Sequence edits to a minibinder against an FkbM family methyltransferase

The target is an FkbM family methyltransferase from a Candidatus Aenigmatarchaeota archaeon.

Target sequence: MVSFLASQLVGEKGEVIAFEPLPEAFKFLRSKCKTLKLTNFKIYNYALSDKNGVKKLKVNGSGSHFLLNSDTQQPFIVVKMVTFDSFPPTKNKKVDVAIINVEGAELEVLRGMRRVLSEHEVKIICEVHPIQLCYLGYSLKELEKLLEELGYKIFHISNMGLRKVTNLFRERAHYLFARRIPTSLKKWKK

Starting binder sequence: MRVLNVGPSEKELKKIKKKDLEKYKKSDKFMAQVILGEAILADKGLTPDEALKITNKLLEKYAE

Backbone model:
Amino acid sequence: MVSFLASQLVGEKGEVIAFEPLPEAFKFLRSKCKTLKLTNFKIYNYALSDKNGVKKLKVNGSGSHFLLNSDTQQPFIVVKMVTFDSFPPTKNKKVDVAIINVEGAELEVLRGMRRVLSEHEVKIICEVHPIQLCYLGYSLKELEKLLEELGYKIFHISNMGLRKVTNLFRERAHYLFARRIPTSLKKWKK
Amino acid sequence: MRVLNVGPSEKELKKIKKKDLEKYKKSDKFMAQVILGEAILADKGLTPDEALKITNKLLEKYAE
Repeated sequence: MVSFLASQLVGEKGEVIAFEPLPEAFKFLRSKCKTLKLTNFKIYNYALSDKNGVKKLKVNGSGSHFLLNSDTQQPFIVVKMVTFDSFPPTKNKKVDVAIINVEGAELEVLRGMRRVLSEHEVKIICEVHPIQLCYLGYSLKELEKLLEELGYKIFHISNMGLRKVTNLFRERAHYLFARRIPTSLKKWKK
Repeated sequence: MRVLNVGPSEKELKKIKKKDLEKYKKSDKFMAQVILGEAILADKGLTPDEALKITNKLLEKYAE
């Protein structure tokens, strides 16, 4: 859904790049691109992370979560992972907007994007998953610290619009991370 | 304009049924898509209402 929305909005002169580690989701997105005849959409069967390699991805009917390498009790698939900053097909490309929903790997993704985030003004729309983040050994404070280091302000997204906040919530939530106050914030009063 | 979408996106496999559209339009996830549309179309100076209308139209196009 979100990738197809983005493809329509960027138009023929724009581009959408998707990283989808789950093979079924990857195949679905590829098939849908063919059906919709999208020419401005590229998809890669990789997880974005803070290093290159492989990763355990738990699969079940309710959701997919990354697993610690030490976790041997749950069914999983092995997926490839790369950093955005080192991935040859995309490493030299400008990014204007990033959509991040990675079920706890938020910090790993952002760490692997430090260069592109530093070189370009990237607006980030992120769903933060605190329980899964903590399971993977990270904290909200580490995520907040990285955002601060990169010069990002944090805006909570609710059905009422945008609100600037100083801290990430302990519950799963949607955010805009941006270096500048969005023009839309002036229109989406508290 | 280049948009990066980072998964896993298992939730994108779930299609929004037309009967559920009005409930979905009241969700935080829907508002995140409206904000995405505003971010992509930043140079056009859209009002919140205009971004909402565009996002609604596209959502209906891809709903079942």

All structures here are predicted, and every binding outcome is computed from them rather than measured.

Candidate 1 changes binder Arg2 to Lys, Glu10 to Gln and Ile35 to Val. Arg2, in the binder's strand, forms a salt bridge with target Glu15, loop residue Glu10 hydrogen-bonds to target Ser64, and Ile35, in the second helix, touches target Ile157, Leu162 and Trp188. Computed binding is essentially unchanged, so the starting design stays. The salt bridge, a bond to Ser64 and most of the hydrophobic packing survive, probably because the replacements are conservative.

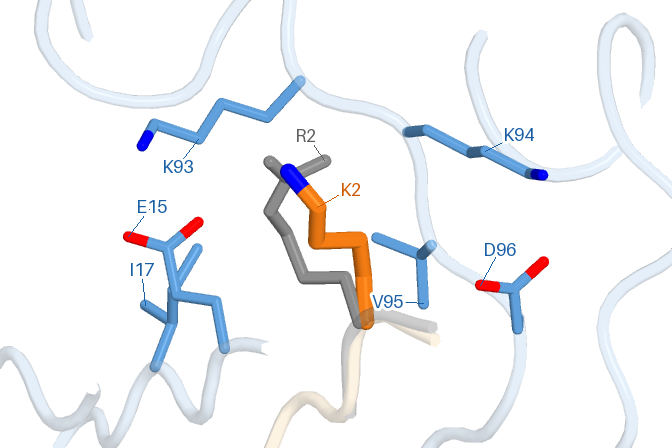
Binder Arg2 to Lys near target Glu15, Lys94 and Asp96, with the old side chain gray, the new one orange and target residues blue. Each close-up shows one of several predicted models, with close polar atoms joined by dashes; only those that persist from model to model count as bonds in the text.

Candidate 2 changes binder Pro8 to Val, Glu10 to Pro and Gln33 to Leu. Loop residue Pro8 rests against target Pro21, Phe66 and Val102, Glu10 against target Leu22, and Gln33 against target Leu5. The calculation shows no clear preference, and the edits are dropped. Val8 gains a backbone bond to target Asn101 and Leu33 reaches target Met1, while Pro10 loses the bonds to target Ser64, so gains and losses may cancel.

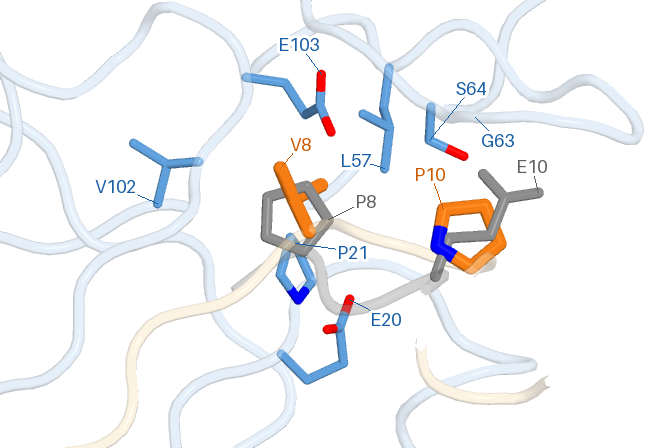
Binder Pro8 to Val and Glu10 to Pro near target Pro21, Leu57, Ser64 and Val102.

Candidate 3 changes binder Ala39 to Pro, Leu41 to Ala and Tyr62 to Phe, at helical positions touching target Val97, Leu9 and Met1, respectively. Computed binding goes down sharply, and no reliable complex is predicted. Proline may disrupt the second helix, and alanine offers less hydrophobic surface than leucine.

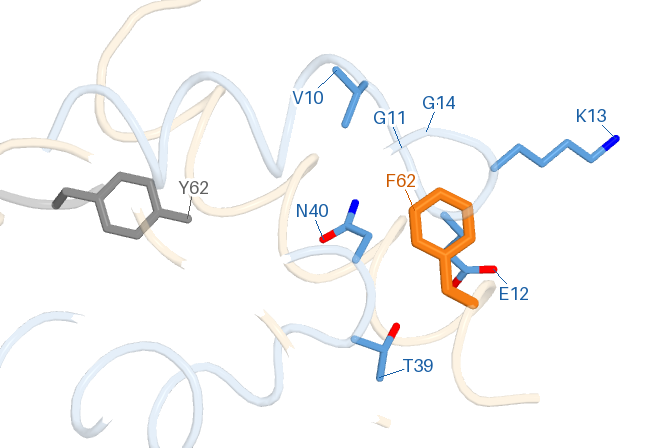
Binder Tyr62 to Phe, overlaid on the earlier design's pose, near target Val10, Gly11 and Glu12.

Candidate 4 changes binder Glu10 to Asn, Ser27 to Thr and Ala42 to Gln. Glu10 bonds to target Ser64, whereas the other two only graze target Asn159 and Lys123. Predicted binding holds level, and the starting design is kept. Asn10 retains a bond to Ser64 and Gln42 forms one to Lys123, but such polar contacts may barely repay the cost of displacing water.

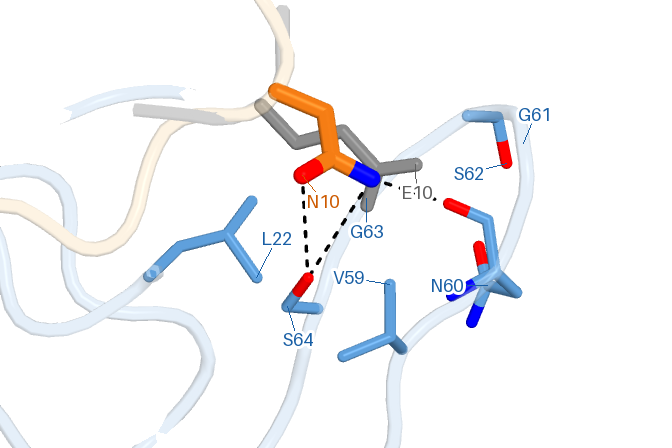
Binder Glu10 to Asn near target Asn60, Gly63 and Ser64.

Candidate 5 changes binder Val3 to Glu, Pro48 to Gly and Leu59 to Val. Strand residue Val3 fits against target Ala6 and Ile99, while in the third helix Pro48 meets target Lys187 and Trp188, and Leu59 meets target Met1. The edits are predicted to impair binding severely. Glu3 finds no stable partner, and binder Arg2 loses its backbone bonds to target Asp96 and Val97. A charge in a hydrophobic site plausibly unseats the strand, though the helix loses contacts too.

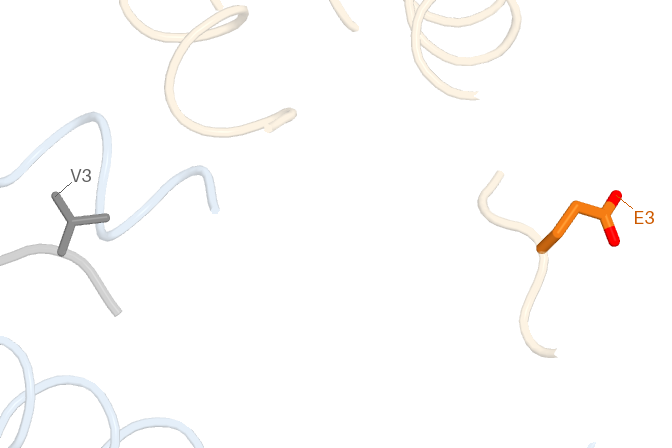
Binder Val3 to Glu, with the old binder overlaid on the new pose and no target residue near enough to draw.

Candidate 6 changes binder Arg2 to Gln, Leu4 to Trp, Asn5 to Ser and Gly37 to Met. Arg2 pairs with target Glu15, and Leu4 sits among target Ile17, Phe19, Phe84, Ala98 and Met113. Asn5 bonds to target Ser3, and Gly37 skims target Leu9. The set is strongly disfavored by the calculation. Although Met37 settles against Leu9, the salt bridge disappears and Trp4 loses Phe19, Ala98 and Met113, suggesting that its ring is too large for the pocket.

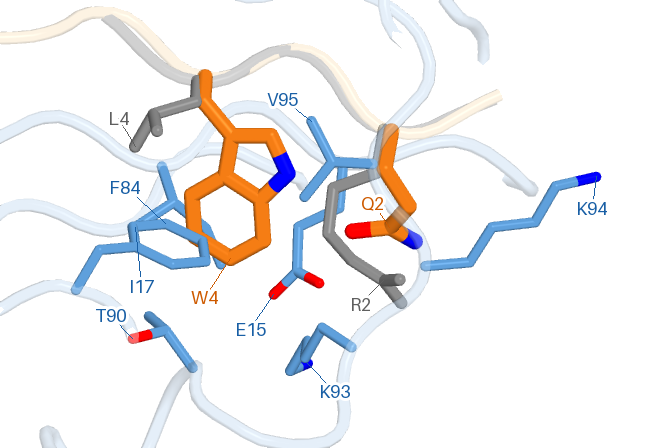
Binder Leu4 to Trp and Arg2 to Gln near target Glu15, Ile17, Phe84 and Val95.

Candidate 7 changes binder Val6 to Trp, Ile16 to Gly and Thr47 to Asp. Val6 lies among target Leu48, Ile100, Val102 and Val109, while the other two brush target Met1 and Lys187. Computed binding goes down steeply. Trp6 turns toward target Phe19, Pro21 and Ala47, and binder Gly7 loses its backbone bond to Phe19. The added bulk probably distorts the strand pairing.

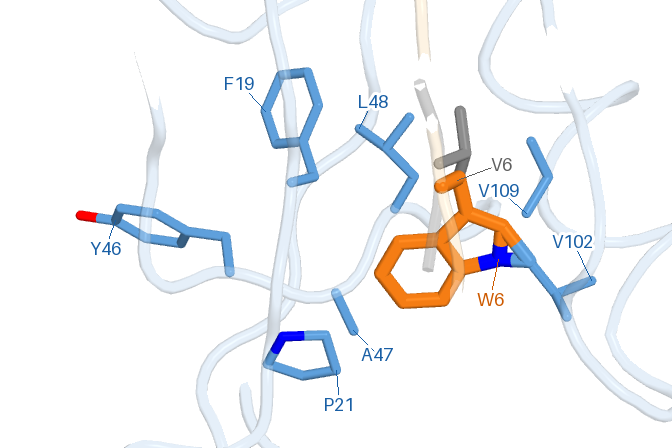
Binder Val6 to Trp near target Phe19, Pro21, Val102 and Val109.

Candidate 8 changes binder Ala32 to Pro, Leu36 to Met, Ile40 to Val and Leu41 to Val, all in the second helix. Ala32 touches target Ile157 and His174, Leu36 touches target Ile99 and Ile125, and the other two share target Leu9. The combination is expected to hurt greatly, and the binder cannot be placed with confidence. A helical proline is again a suspect, as is the reshaped hydrophobic face.

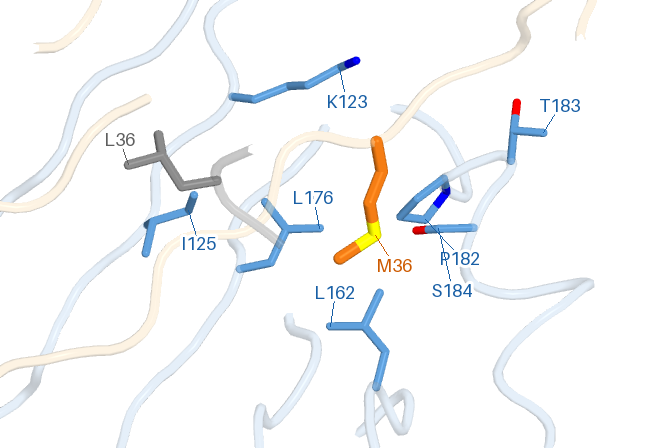
Binder Leu36 to Met, overlaid on the earlier design's pose, near target Ile125, Leu162 and Leu176.

Candidate 9 changes binder Pro8 to Leu, Ile35 to Arg, Glu38 to Phe and Leu58 to Ile. Pro8 contacts target Phe66, Ile35 contacts target Leu162 and Trp188, Glu38 bonds to target Ser184 and Trp188, and Leu58 lies along target Leu5, Gln8 and Leu9. These edits are predicted to diminish binding substantially. Leu8 and Ile58 broaden their contacts, but Arg35 leaves Leu162 and Trp188, and Phe38 loses the hydrogen bonds. Placing a charge on a hydrophobic patch may be part of the cost.

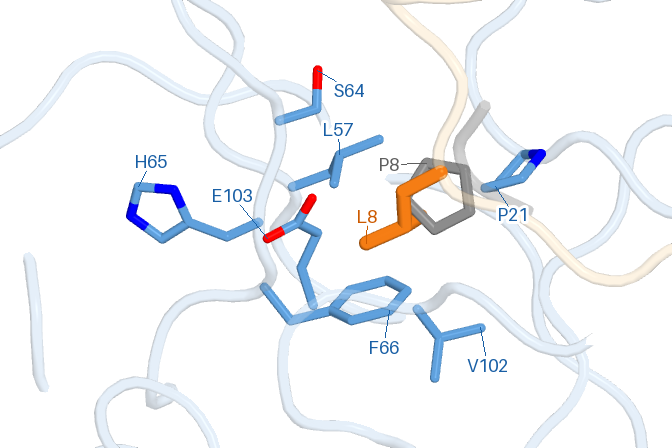
Binder Pro8 to Leu near target Pro21, Leu57, Phe66 and Val102.

Candidate 10 changes binder Val3 to Trp, Glu10 to Lys, Ala32 to Leu and Glu38 to Ser, whose partners include target Ile99, Ser64, His174 and Trp188, respectively. The calculation heavily disfavors the set and yields no dependable bound structure. Crowding at binder position 3 is plausible, but there are no contacts to confirm it.

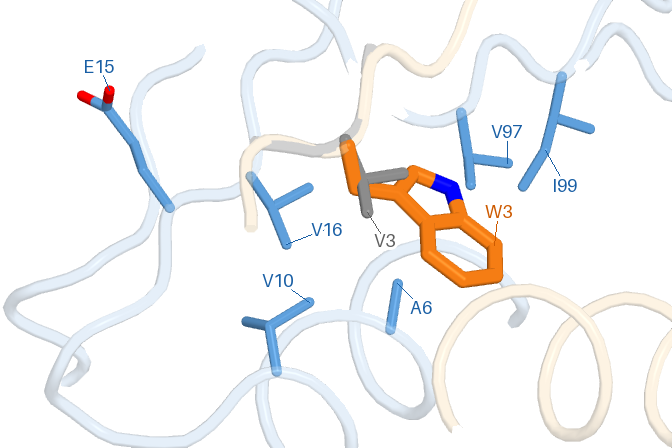
Binder Val3 to Trp near target Ala6, Val10, Val97 and Ile99.

Candidate 11 changes binder Leu13 to Phe, Ala32 to Val, Ala39 to Ile and Leu58 to Ile. Loop residue Leu13 touches target Ala25 and Phe28, Ala32 meets target Ile157 and His174, Ala39 meets target Val97, and Leu58 lies on the target's first helix. Computed binding goes up, making this the best design so far. Phe13 nestles among target Phe4, Phe28, Leu29, Lys32 and Leu36. Val32 keeps the same partners, Ile39 shifts to target Lys123, and Ile58 adds target Phe4. Fuller hydrophobic packing is the likely reason, although no edit is tested alone.

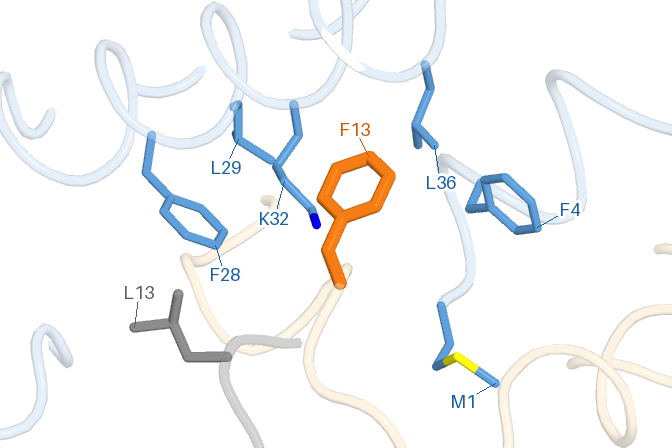
Binder Leu13 to Phe, with the old binder overlaid on the new pose, near target Phe4, Phe28, Leu29 and Leu36.

Candidate 12 starts from that design and changes binder Asn5 to Asp, Ile35 to Met and Ile58 to Val. Asn5 contacts target Ser3 and Ala18, Ile35 touches target Leu162, and Ile58 spans target Phe4, Leu5, Gln8 and Leu9. The edits are expected to hurt and are discarded. Met35 reaches further, but Val58 loses Phe4 and Leu9. Asp5 still bonds to Ser3, yet its charge may be costly in the paired strand.

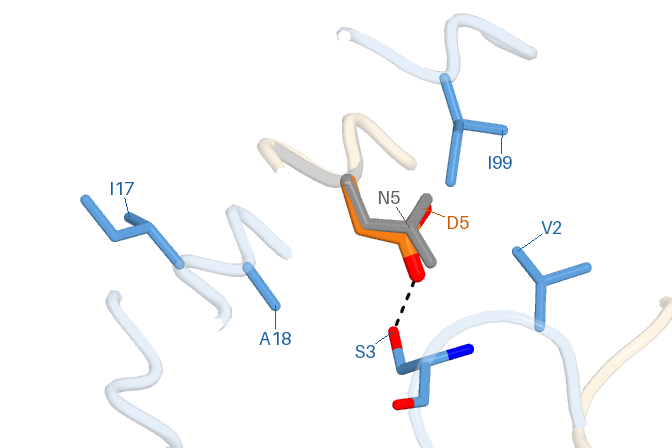
Binder Asn5 to Asp near target Ser3, Ile17 and Ala18.

Candidate 13 changes binder Arg2 to Asn, Pro8 to Val, Met31 to Ala and Gln33 to Leu. Arg2 pairs with target Glu15, Pro8 now touches target Leu29, Met31 covers the region around target Ser158, and Gln33 meets target Met1 and Leu5. Computed binding stays about the same, so candidate 11 is retained. Asn2 loses the salt bridge but keeps the backbone bonds, which may matter more. Ala31 holds only Ser158, a loss perhaps offset by Leu33 reaching target Val2.

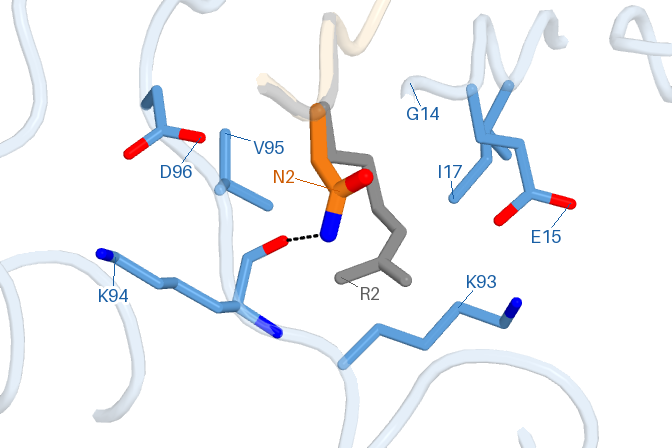
Binder Arg2 to Asn near target Glu15, Lys94 and Asp96.

Candidate 14 changes binder Met1 to Asn, Glu12 to Trp, Lys29 to His and Lys44 to Asn. Binder Met1 rests on target Val10 and Asp96, and loop residue Glu12 bonds to target Val2 and Ser3. Lys29 grazes target His174, and Lys44 bonds to the backbone of target Leu9. The set is predicted to impair binding. Trp12 reaches target Ala18 and Leu29 and His29 leans on His174, but the bonds to Val2, Ser3 and Leu9 vanish, as does the packing at binder position 1. These losses probably outweigh the gains.

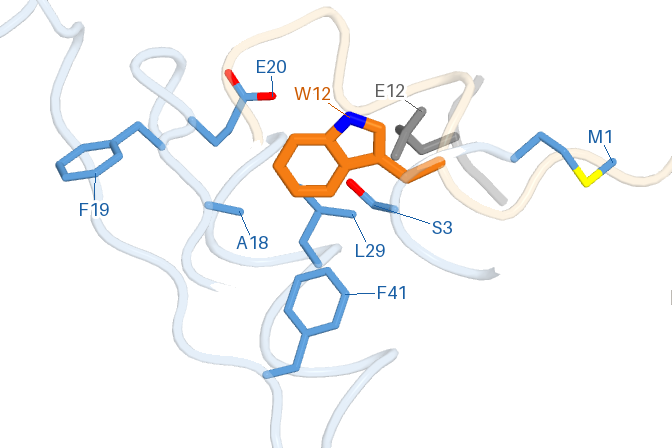
Binder Glu12 to Trp near target Met1, Ser3, Ala18 and Leu29.

Candidate 15 changes binder Arg2 to Asn, Glu12 to Pro and Gln33 to Leu. Arg2 pairs with target Glu15, Glu12 bonds to target Met1, Val2 and Ser3, and Gln33 touches target Met1 and Leu5. Computed binding goes down. Pro12, lacking both a backbone hydrogen-bond donor and a polar side chain, makes no lasting contact. It is the likeliest cause, since the other edits are tolerated in candidate 13, albeit in different company.

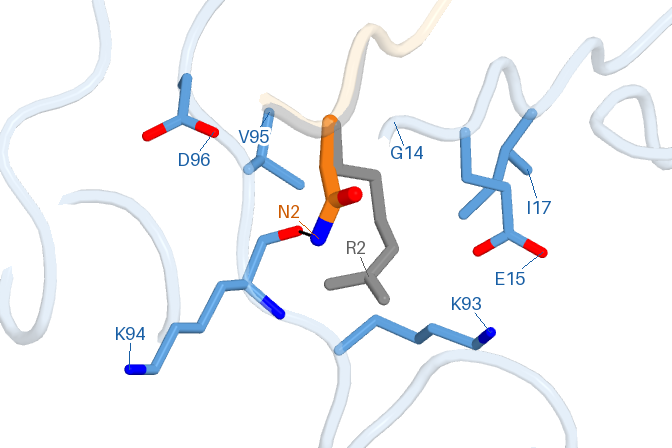
Binder Arg2 to Asn near target Glu15, Ile17, Lys93 and Asp96.

Candidate 16 changes binder Asn5 to Ala, Glu12 to Asp and Gln33 to Asp. Asn5 and Glu12 both bond to target Ser3, and Gln33 touches target Met1 and Leu5. The edits are predicted to boost binding over candidate 11 and are kept. Ala5 loses the Ser3 bond but preserves backbone pairing with target Ile17 and Phe19. Asp12 still bonds to Met1 and Ser3, and Asp33 stays on Leu5. Binder Lys11 gains a backbone bond to target Met1, and binder Phe13 reaches target Phe41. Shorter side chains may let the loop seat more closely, though their contributions cannot be separated.

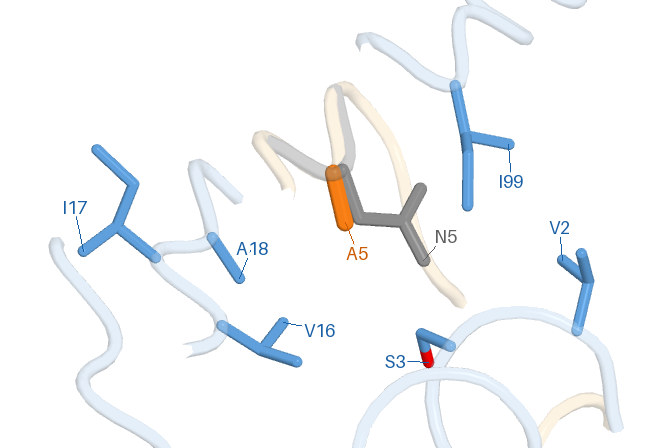
Binder Asn5 to Ala near target Ser3, Ile17, Ala18 and Ile99.

Candidate 16, which also carries the edits of candidate 11, is the best design overall, with predicted binding far better than at the start.

Final binder sequence: MRVLAVGPSEKDFKKIKKKDLEKYKKSDKFMVDVILGEIILADKGLTPDEALKITNKILEKYAE

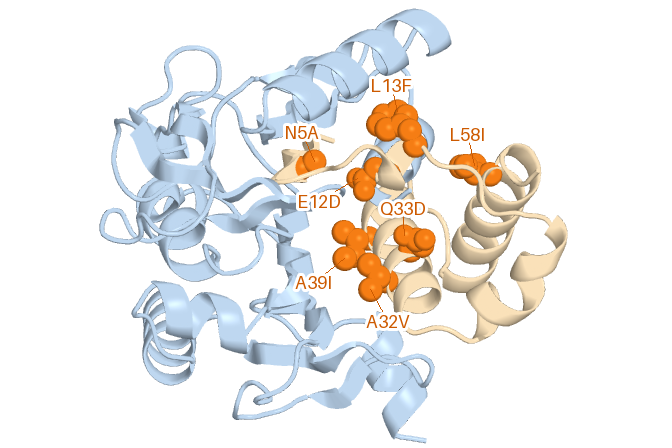
The final complex, with the target pale blue, the binder pale orange and side chains that differ from the start as orange spheres.

The predictions favor a binder strand whose backbone pairs with target Glu15 to Phe19 on one side and Asp96 to Asn101 on the other. This strand suits medium-sized aliphatic side chains at positions 3, 4 and 6 and a small neutral one at 5, while the salt bridge at position 2 appears dispensable. In the binder's loop, position 10 is permissive, a short acidic residue at 12 suits the target's amino terminus, and phenylalanine at 13 fills the patch around target Phe4 and Leu29. The binder's helices contribute hydrophobic side chains at positions 32, 35, 36, 39, 40, 41 and 58. Although edits are only tested in groups, the predictions argue against tryptophan in the strand, charge at binder positions 3, 5 or 35, proline within the second helix, and loss of the hydrogen bonds at position 12.